# Fitting a nanobody to a bacterial phosphatase domain

How does one binder satisfy a surface that mixes acids, bases and greasy side chains? Hydrophobic groups need cover, while charges stripped of water need partners. That is the problem posed by our target, a bacterial protein containing a phosphotyrosine protein phosphatase I domain. All structures and binding effects here come from a model's assessment of the interface, not from measurement.

Target: MKRKFLFVCSQNKWRSPTAEQIFSERTDIDVSSAGTNNDAENPLDTEQVEWADVIVAMERQHRTKIQQRFKTAINGKKIVVLGIPDNYRFMDSDLIRLLKEKMRRHFPN

Starting nanobody: QVQLVETGGGLVQAGGSLRLSCATSGFPFSYAGFGWYRQAPGKERELVASITSDGTTNYADSVKGRFTISRDNAKNTISLEMNSLKPDDTAVYYCNIARPRGGPPENWGQGTQVTVSS

The two are predicted to dock like this:
């Protein structure tokens, strides 16, 4: 029913959890977040990739790791790269502004 | 930058009350959930109370019925009202932004000392 967005960075400590937190306010999508590293707070796995309709990577390196590790589960899904560097802490106001700006064209409304 | 500053601690006799306050800045308060945590000497930091962005609260069993967490969206503050205090409540108390999945926060402030004498 709702489009499912999965936000991905390396550790799932700062960038992707901020995205999950702020976009959870929306009623038109479902959101989650994960990290590409095995020691991440919520490590990315096949079930999460299959769950997502859109995967949103913070950097190109994350997209590359996702494509390499989950080729079958991706099954042609869209992977968006925002180009947000690892310069921000959780809930940083500048990060939030940047996330909102870069995601505007990707949301259904 | 994200800041959370704890105040309101002190020395109180068992059975007494204290109200802790957490002043926040540098992020949009209304998006966030929060928790109050405590760390006694020689122990790990533990969550004692949490409140979601929409106001839903949760409490550790050890403080249920005695502690009340609240938020003031107009002042960007979180409070912890502590009643019927026990010596076992002695700890440094911290507030922090709750993570979406309940994992441990990072980047702790100075905290505020609560000491409950018998």
């Amino acid at each position: 029913m709702k489009r499912k967005f999965l936000f991905v960075c390396s550790q799932n400590k700062w960038r992707s959890p901020t995205a999950e937190q702020i976009f959870s306010e929306r009623t038109d999508i479902d959101v989650s977040s994960a990290g590409t590293n095995n020691d991440a707070e919520n490590p990315l796995d096949t079930e999460q990739v299959e769950w997502a309709d859109v995967i949103v990577a913070m950097e190109r390196q994350h997209r590359t790791k996702i494509q390499q590790r989950f080729k079958t589960a991706i099954n042609g899904k869209k992977i968006v790269v925002l180009g947000i560097p690892d310069n921000y802490r959780f809930m940083d106001s500048d990060l939030i502004r940047l996330l909102k700006e870069k995601m505007r064209r990707h949301f259904p409304n | 930058q994200v800041q959370l500053v704890e105040t309101g601690g002190g020395l109180v006799q068992a059975g007494g009350s204290l109200r802790l306050s957490c002043a926040t800045s540098g992020f949009p308060f209304s998006y966030a959930g929060f928790g109050w945590y405590r760390q006694a000497p020689g122990k790990e930091r533990e969550l004692v109370a949490s409140i979601t962005s929409d106001g839903t609260t949760n409490y550790a069993d050890s403080v249920k019925g005695r502690f009340t967490i609240s938020r003031d969206n107009a002042k960007n503050t979180i409070s912890l009202e502590m009643n019927s205090l026990k010596p076992d409540d002695t700890a440094v108390y911290y507030c922090n932004i709750a993570r979406p999945r309940g994992g441990p926060p990072e980047n702790w402030g100075q905290g505020t000392q609560v000491t409950v004498s018998s």

Numbering is sequential along each chain. Every mutation is in the nanobody, whose binding loops are CDR1, CDR2 and CDR3. Each step is compared with the parent sequence, the best design so far.

## Step 1: F27H and P28T

What happens when F27H and P28T make CDR1 more polar?

Prediction: The modelled interaction gets much weaker. F27 and P28 originally rest against target M91 and I96, and the variant finds no reliable placement. Polar replacements may suit this greasy patch poorly, though neither is tested alone.

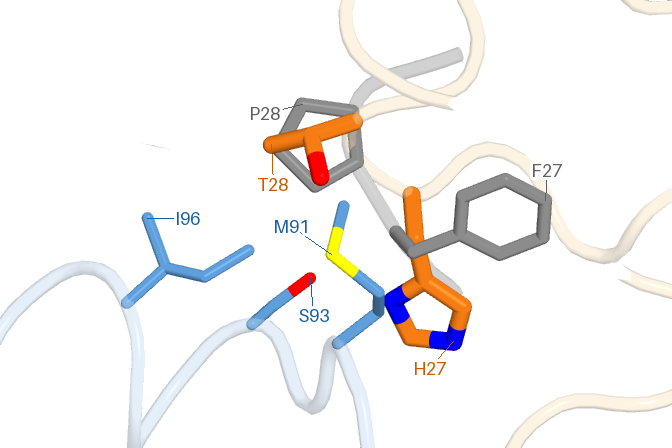
F27H and P28T overlaid on the parent's pose near target M91, S93 and I96, with old side chains gray, new ones orange and target residues blue. Each close-up shows one of several predicted models, with close polar atoms joined by dashes; a bond that most other predictions lack is treated as absent in the text.

## Step 2: D54E

Does the longer acid of D54E matter in CDR2?

Prediction: Binding is expected to stay about the same. Neither acid keeps a steady contact with the target, and the parent stands.

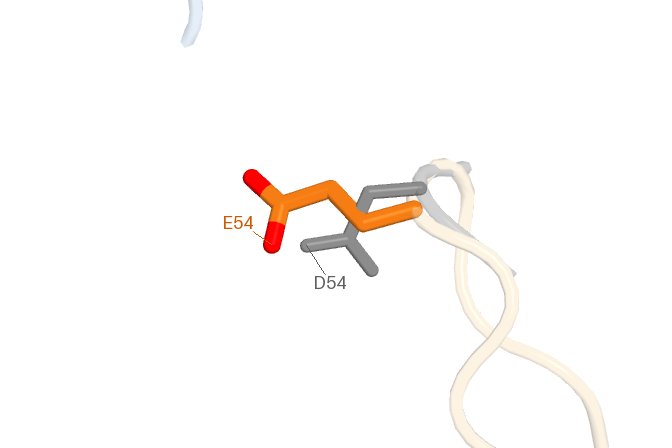
D54E, with no target residue close enough to draw.

## Step 3: E106Q

What does E106Q, trading acid for amide, do in CDR3?

Prediction: It is expected to hurt. E106 forms a salt bridge with target K13, which neutral glutamine cannot do, and the variant's placement becomes uncertain.

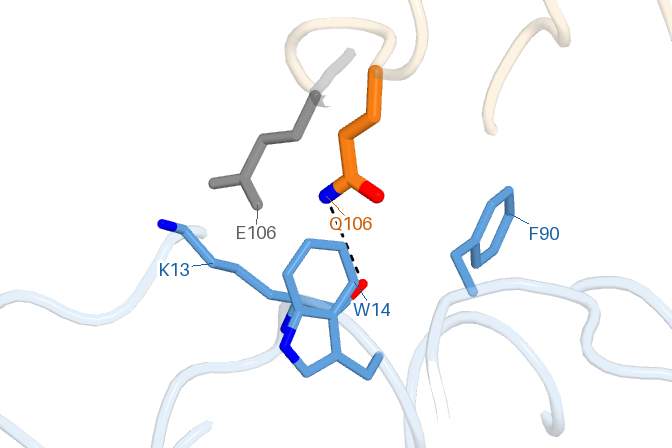
E106Q beside target K13, W14 and F90.

## Step 4: P28G and R101H

How do P28G in CDR1 and R101H in CDR3 fare together?

Prediction: The modelled interaction gets stronger, and this becomes the parent sequence. G28 trades proline's packing on target I96 for a backbone-to-backbone hydrogen bond with M91, which proline, lacking an amide hydrogen, could not donate. Binder Y31 now covers I96.

H101 replaces arginine's salt bridge to target E20 with a hydrogen bond and still touches S33 and N42, though the bond to S32 goes. Either mutation could account for the gain.

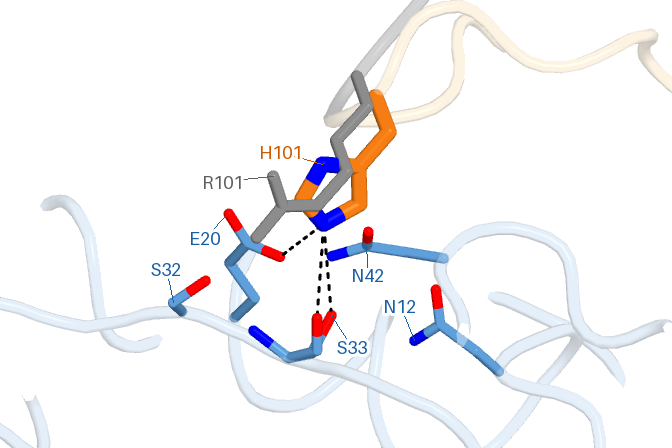
R101H among target N12, E20, S32, S33 and N42.

## Step 5: G103R

What follows when G103R puts a long, basic side chain in CDR3?

Prediction: By the model, the nanobody is much more likely to bind, so R103 is carried forward. Glycine offers only a backbone hydrogen bond to target E41. Arginine lies against E41 and hydrogen-bonds to both the side chain and backbone of N12, while binder R99 lets go of N12 and K13. Reach and positive charge plausibly suit these polar, partly acidic loops.

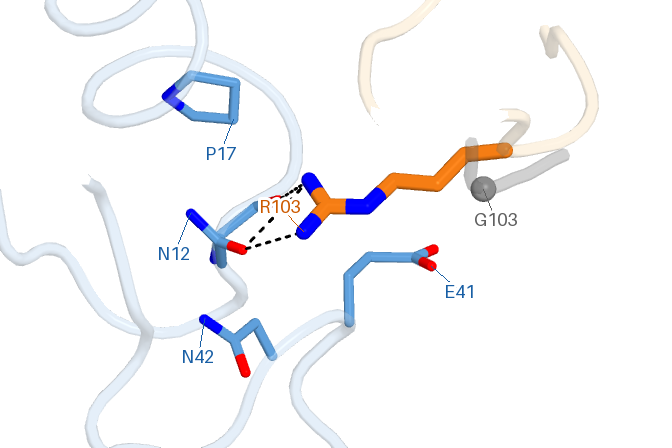
G103R with target N12, P17, E41 and N42.

## Step 6: G26R

And the same exchange in CDR1, G26R?

Prediction: It is expected to hurt badly. The backbone of G26 hydrogen-bonds to target S93, and with arginine the model settles on no clear arrangement. So close an approach may leave little room for a side chain.

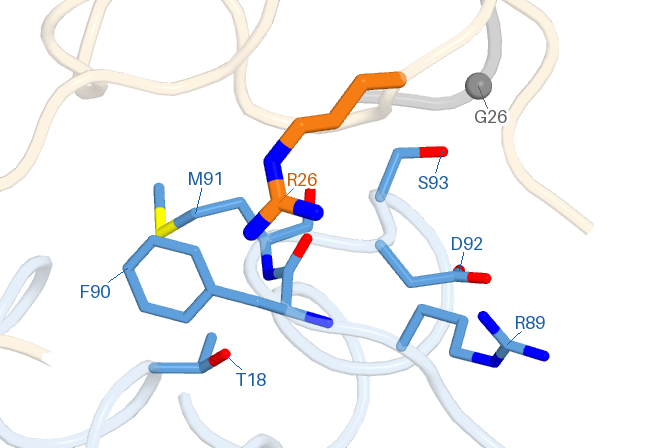
G26R overlaid on the parent's pose near target R89, M91, D92 and S93.

## Step 7: G26A and Y31L

What do the aliphatic replacements G26A and Y31L bring to CDR1?

Prediction: The modelled interaction weakens sharply, leaving no dependable pose. Y31 packs against target I22, E25, M91 and I96 and hydrogen-bonds to K100. Leucine lacks its ring and hydroxyl, but alanine may also disturb the approach to S93.

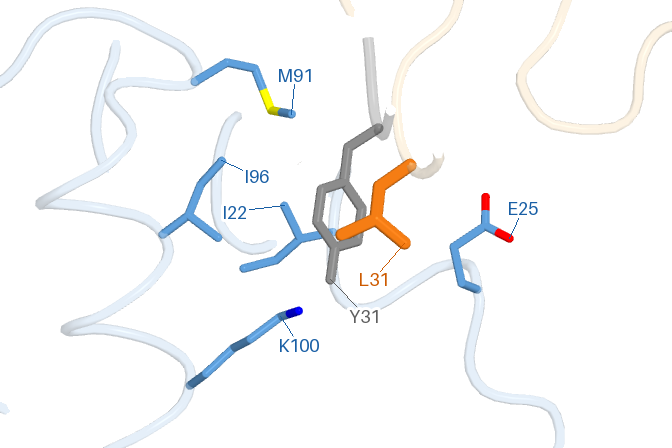
Y31L among target I22, E25, M91, I96 and K100.

## Step 8: E106D

How does E106D, a shorter acid in CDR3, compare?

Prediction: Expected binding is essentially unchanged, so E106 stays. Aspartate gives up the salt bridge to target K13, avoids close approach to acidic E41 and hydrogen-bonds to W14. Alongside E106Q, this suggests that negative charge matters more than one particular bridge.

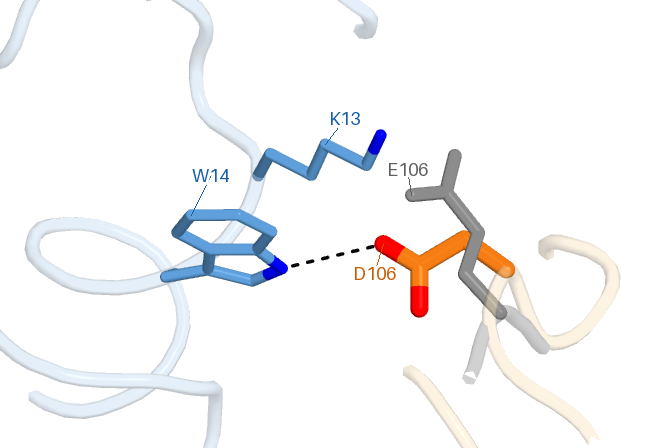
E106D beside target K13 and W14.

## Step 9: G28R and P100Y

What comes of enlarging CDR1 with G28R and CDR3 with P100Y?

Prediction: Binding becomes far less likely, by the model. In the parent, G28 bonds to the backbone of target M91 and P100 sits against F90. The variant cannot be placed reliably, and either larger residue might crowd this target loop.

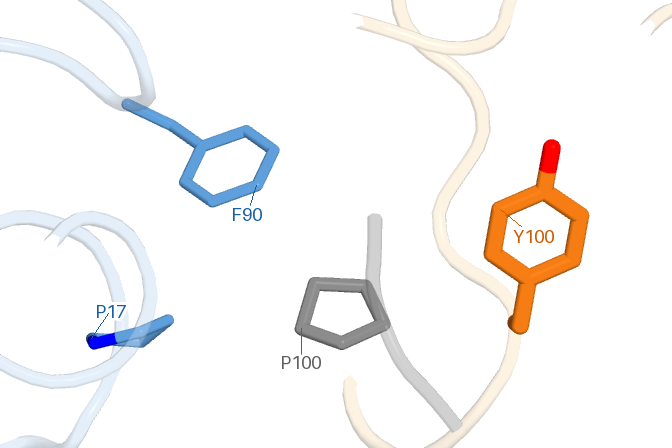
P100Y overlaid on the parent's pose near target P17 and F90.

## Step 10: Y31R and R103Y

What if Y31R and R103Y swap residue types between CDR1 and CDR3?

Prediction: The swap is expected to hurt greatly, and no clear binding geometry emerges. It removes both the ring on target I22, M91 and I96 and the arginine at N12 and E41, so the two costs cannot be separated.

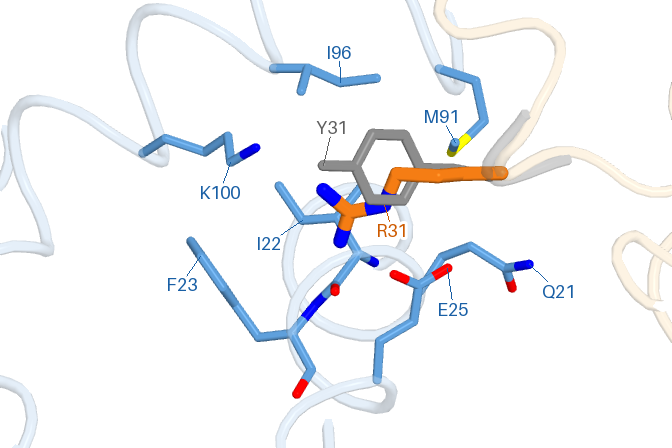
Y31R overlaid on the parent's pose near target I22, E25, M91, I96 and K100.

## Step 11: Y31K

How does Y31K alone affect CDR1?

Prediction: The modelled interaction gets much weaker. Lysine keeps the backbone bond to target Q21 and gains a salt bridge with E25. However, it loses the packing on I22, M91 and I96 and brings positive charge near K100. One salt bridge apparently cannot repay those costs.

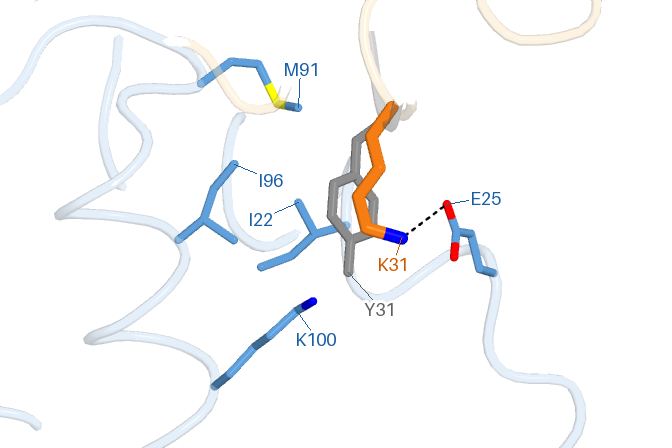
Y31K among target I22, E25, M91, I96 and K100.

## Step 12: G26V and I97M

Where do G26V in CDR1 and I97M in CDR3 lead?

Prediction: The model makes binding much less likely and gives no trustworthy pose. Valine may obstruct the approach to target S93, while flexible methionine may fit F90 and M91 less well than I97 does. Every variant replacing G26 has lost ground, though only G26R isolates the position.

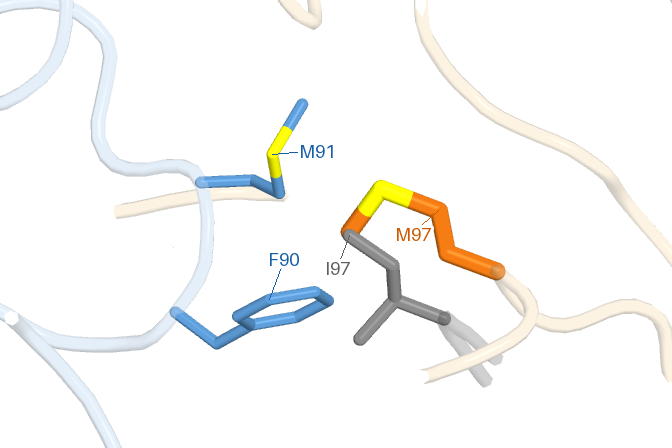
I97M beside target F90 and M91.

## Step 13: F27I and G28A

What is the effect of F27I with G28A in CDR1?

Prediction: The pair is expected to hurt. Where F27 packs against target M91, isoleucine only grazes M91 and S93. A28 keeps the backbone bond to M91 and touches I96, while binder Y31 loses that contact. Poorer packing may be the cause.

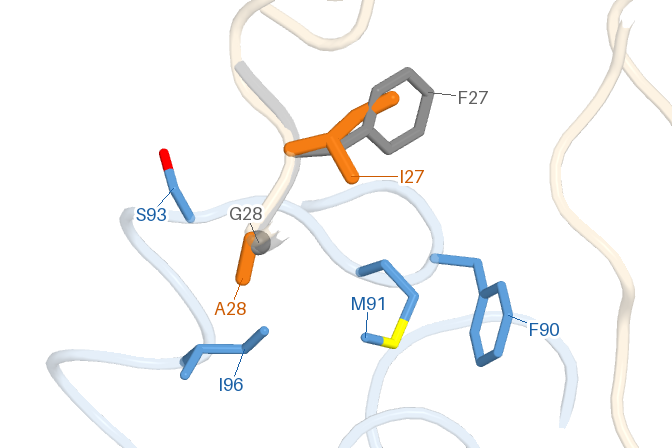
F27I and G28A near target F90, M91, S93 and I96.

## Step 14: Y31N and A98L

How does the nanobody respond to Y31N in CDR1 and A98L in CDR3?

Prediction: The modelled interaction gets weaker. N31 hydrogen-bonds to target Q21 and E25 but lacks tyrosine's hydrophobic packing, a plausible cost. L98, like alanine, hardly reaches F90. Binder R103 also loses its bond to the backbone of target N12.

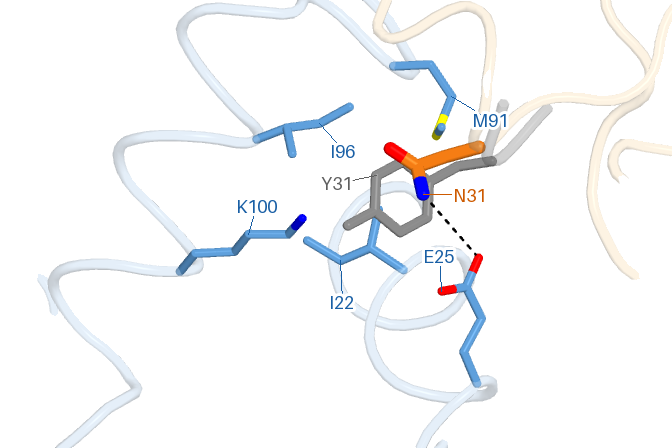
Y31N among target I22, E25, M91, I96 and K100.

## Step 15: G28A

What does G28A do by itself in CDR1?

Prediction: It is expected to hurt severely, with no well-defined pose. Glycine's flexibility may favor the fit against target M91. Yet alanine keeps that backbone bond and costs less when paired with F27I, a difference the contacts do not explain.

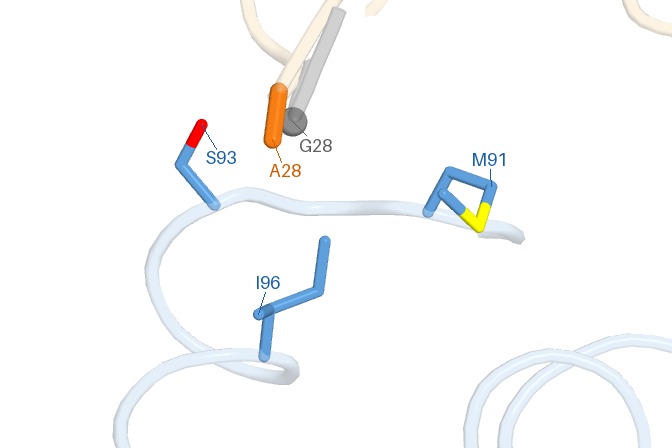
G28A near target M91, S93 and I96.

## Step 16: G33K and F34M

What happens with G33K and F34M in CDR1?

Prediction: The modelled interaction gets stronger, and both mutations are kept. Neither original residue has a steady target contact, nor does M34. The pose shifts: the backbones of binder K33 and S53 hydrogen-bond to target E25, and binder T52 packs against it. Binder V2 leaves target R89 and D92, and G26 loses its bond to the backbone of S93. The new grip on E25 may explain the gain, but neither mutation can be credited alone.

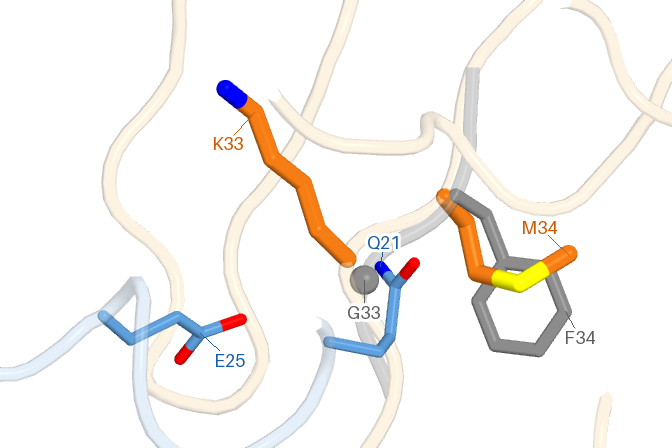
G33K and F34M near target Q21 and E25, with the earlier binder overlaid on the variant's pose.

## The resulting design

The best design carries P28G, G33K, F34M, R101H and G103R. It has a confidently modelled interface and is predicted to be far more likely to bind than the starting nanobody.

Final sequence: QVQLVETGGGLVQAGGSLRLSCATSGFGFSYAKMGWYRQAPGKERELVASITSDGTTNYADSVKGRFTISRDNAKNTISLEMNSLKPDDTAVYYCNIARPHGRPPENWGQGTQVTVSS

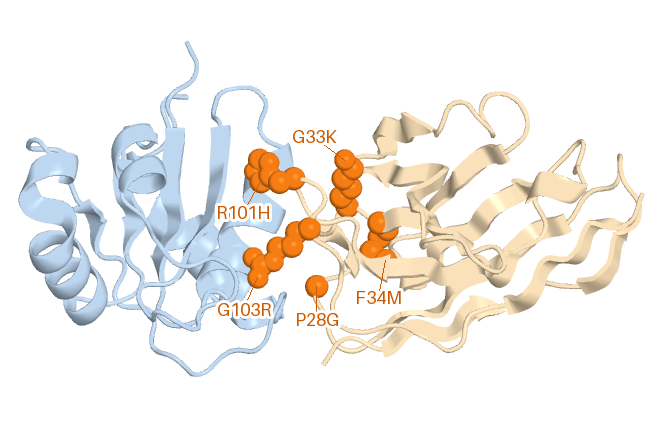
The final complex, with the target pale blue, the binder pale orange and side chains that differ from the start as orange spheres.

## What does this target want?

Over the target's hydrophobic F90, M91 and I96, the predictions favor nonpolar cover from binder F27, Y31 and I97. Position 31 does best as tyrosine, which also reaches target K100. Glycine is favored at binder position 28, bonding backbone to backbone with target M91, and at 26, although that preference is tested only before the pose shifts.

On the polar side, they favor arginine at binder 103, which ends up hydrogen-bonded to target N12 and salt-bridged to E41, and an acid at 106. The best design also offers hydrogen bonds from H101 to target E20 and from K33 and S53 to target E25, with P100 resting on the helix that carries both acids. These residues are not tested individually.

The predictions argue against adding side chains at binder 26 or 28, neutralizing 106, or giving up the aromatic packing of Y31 for a salt bridge.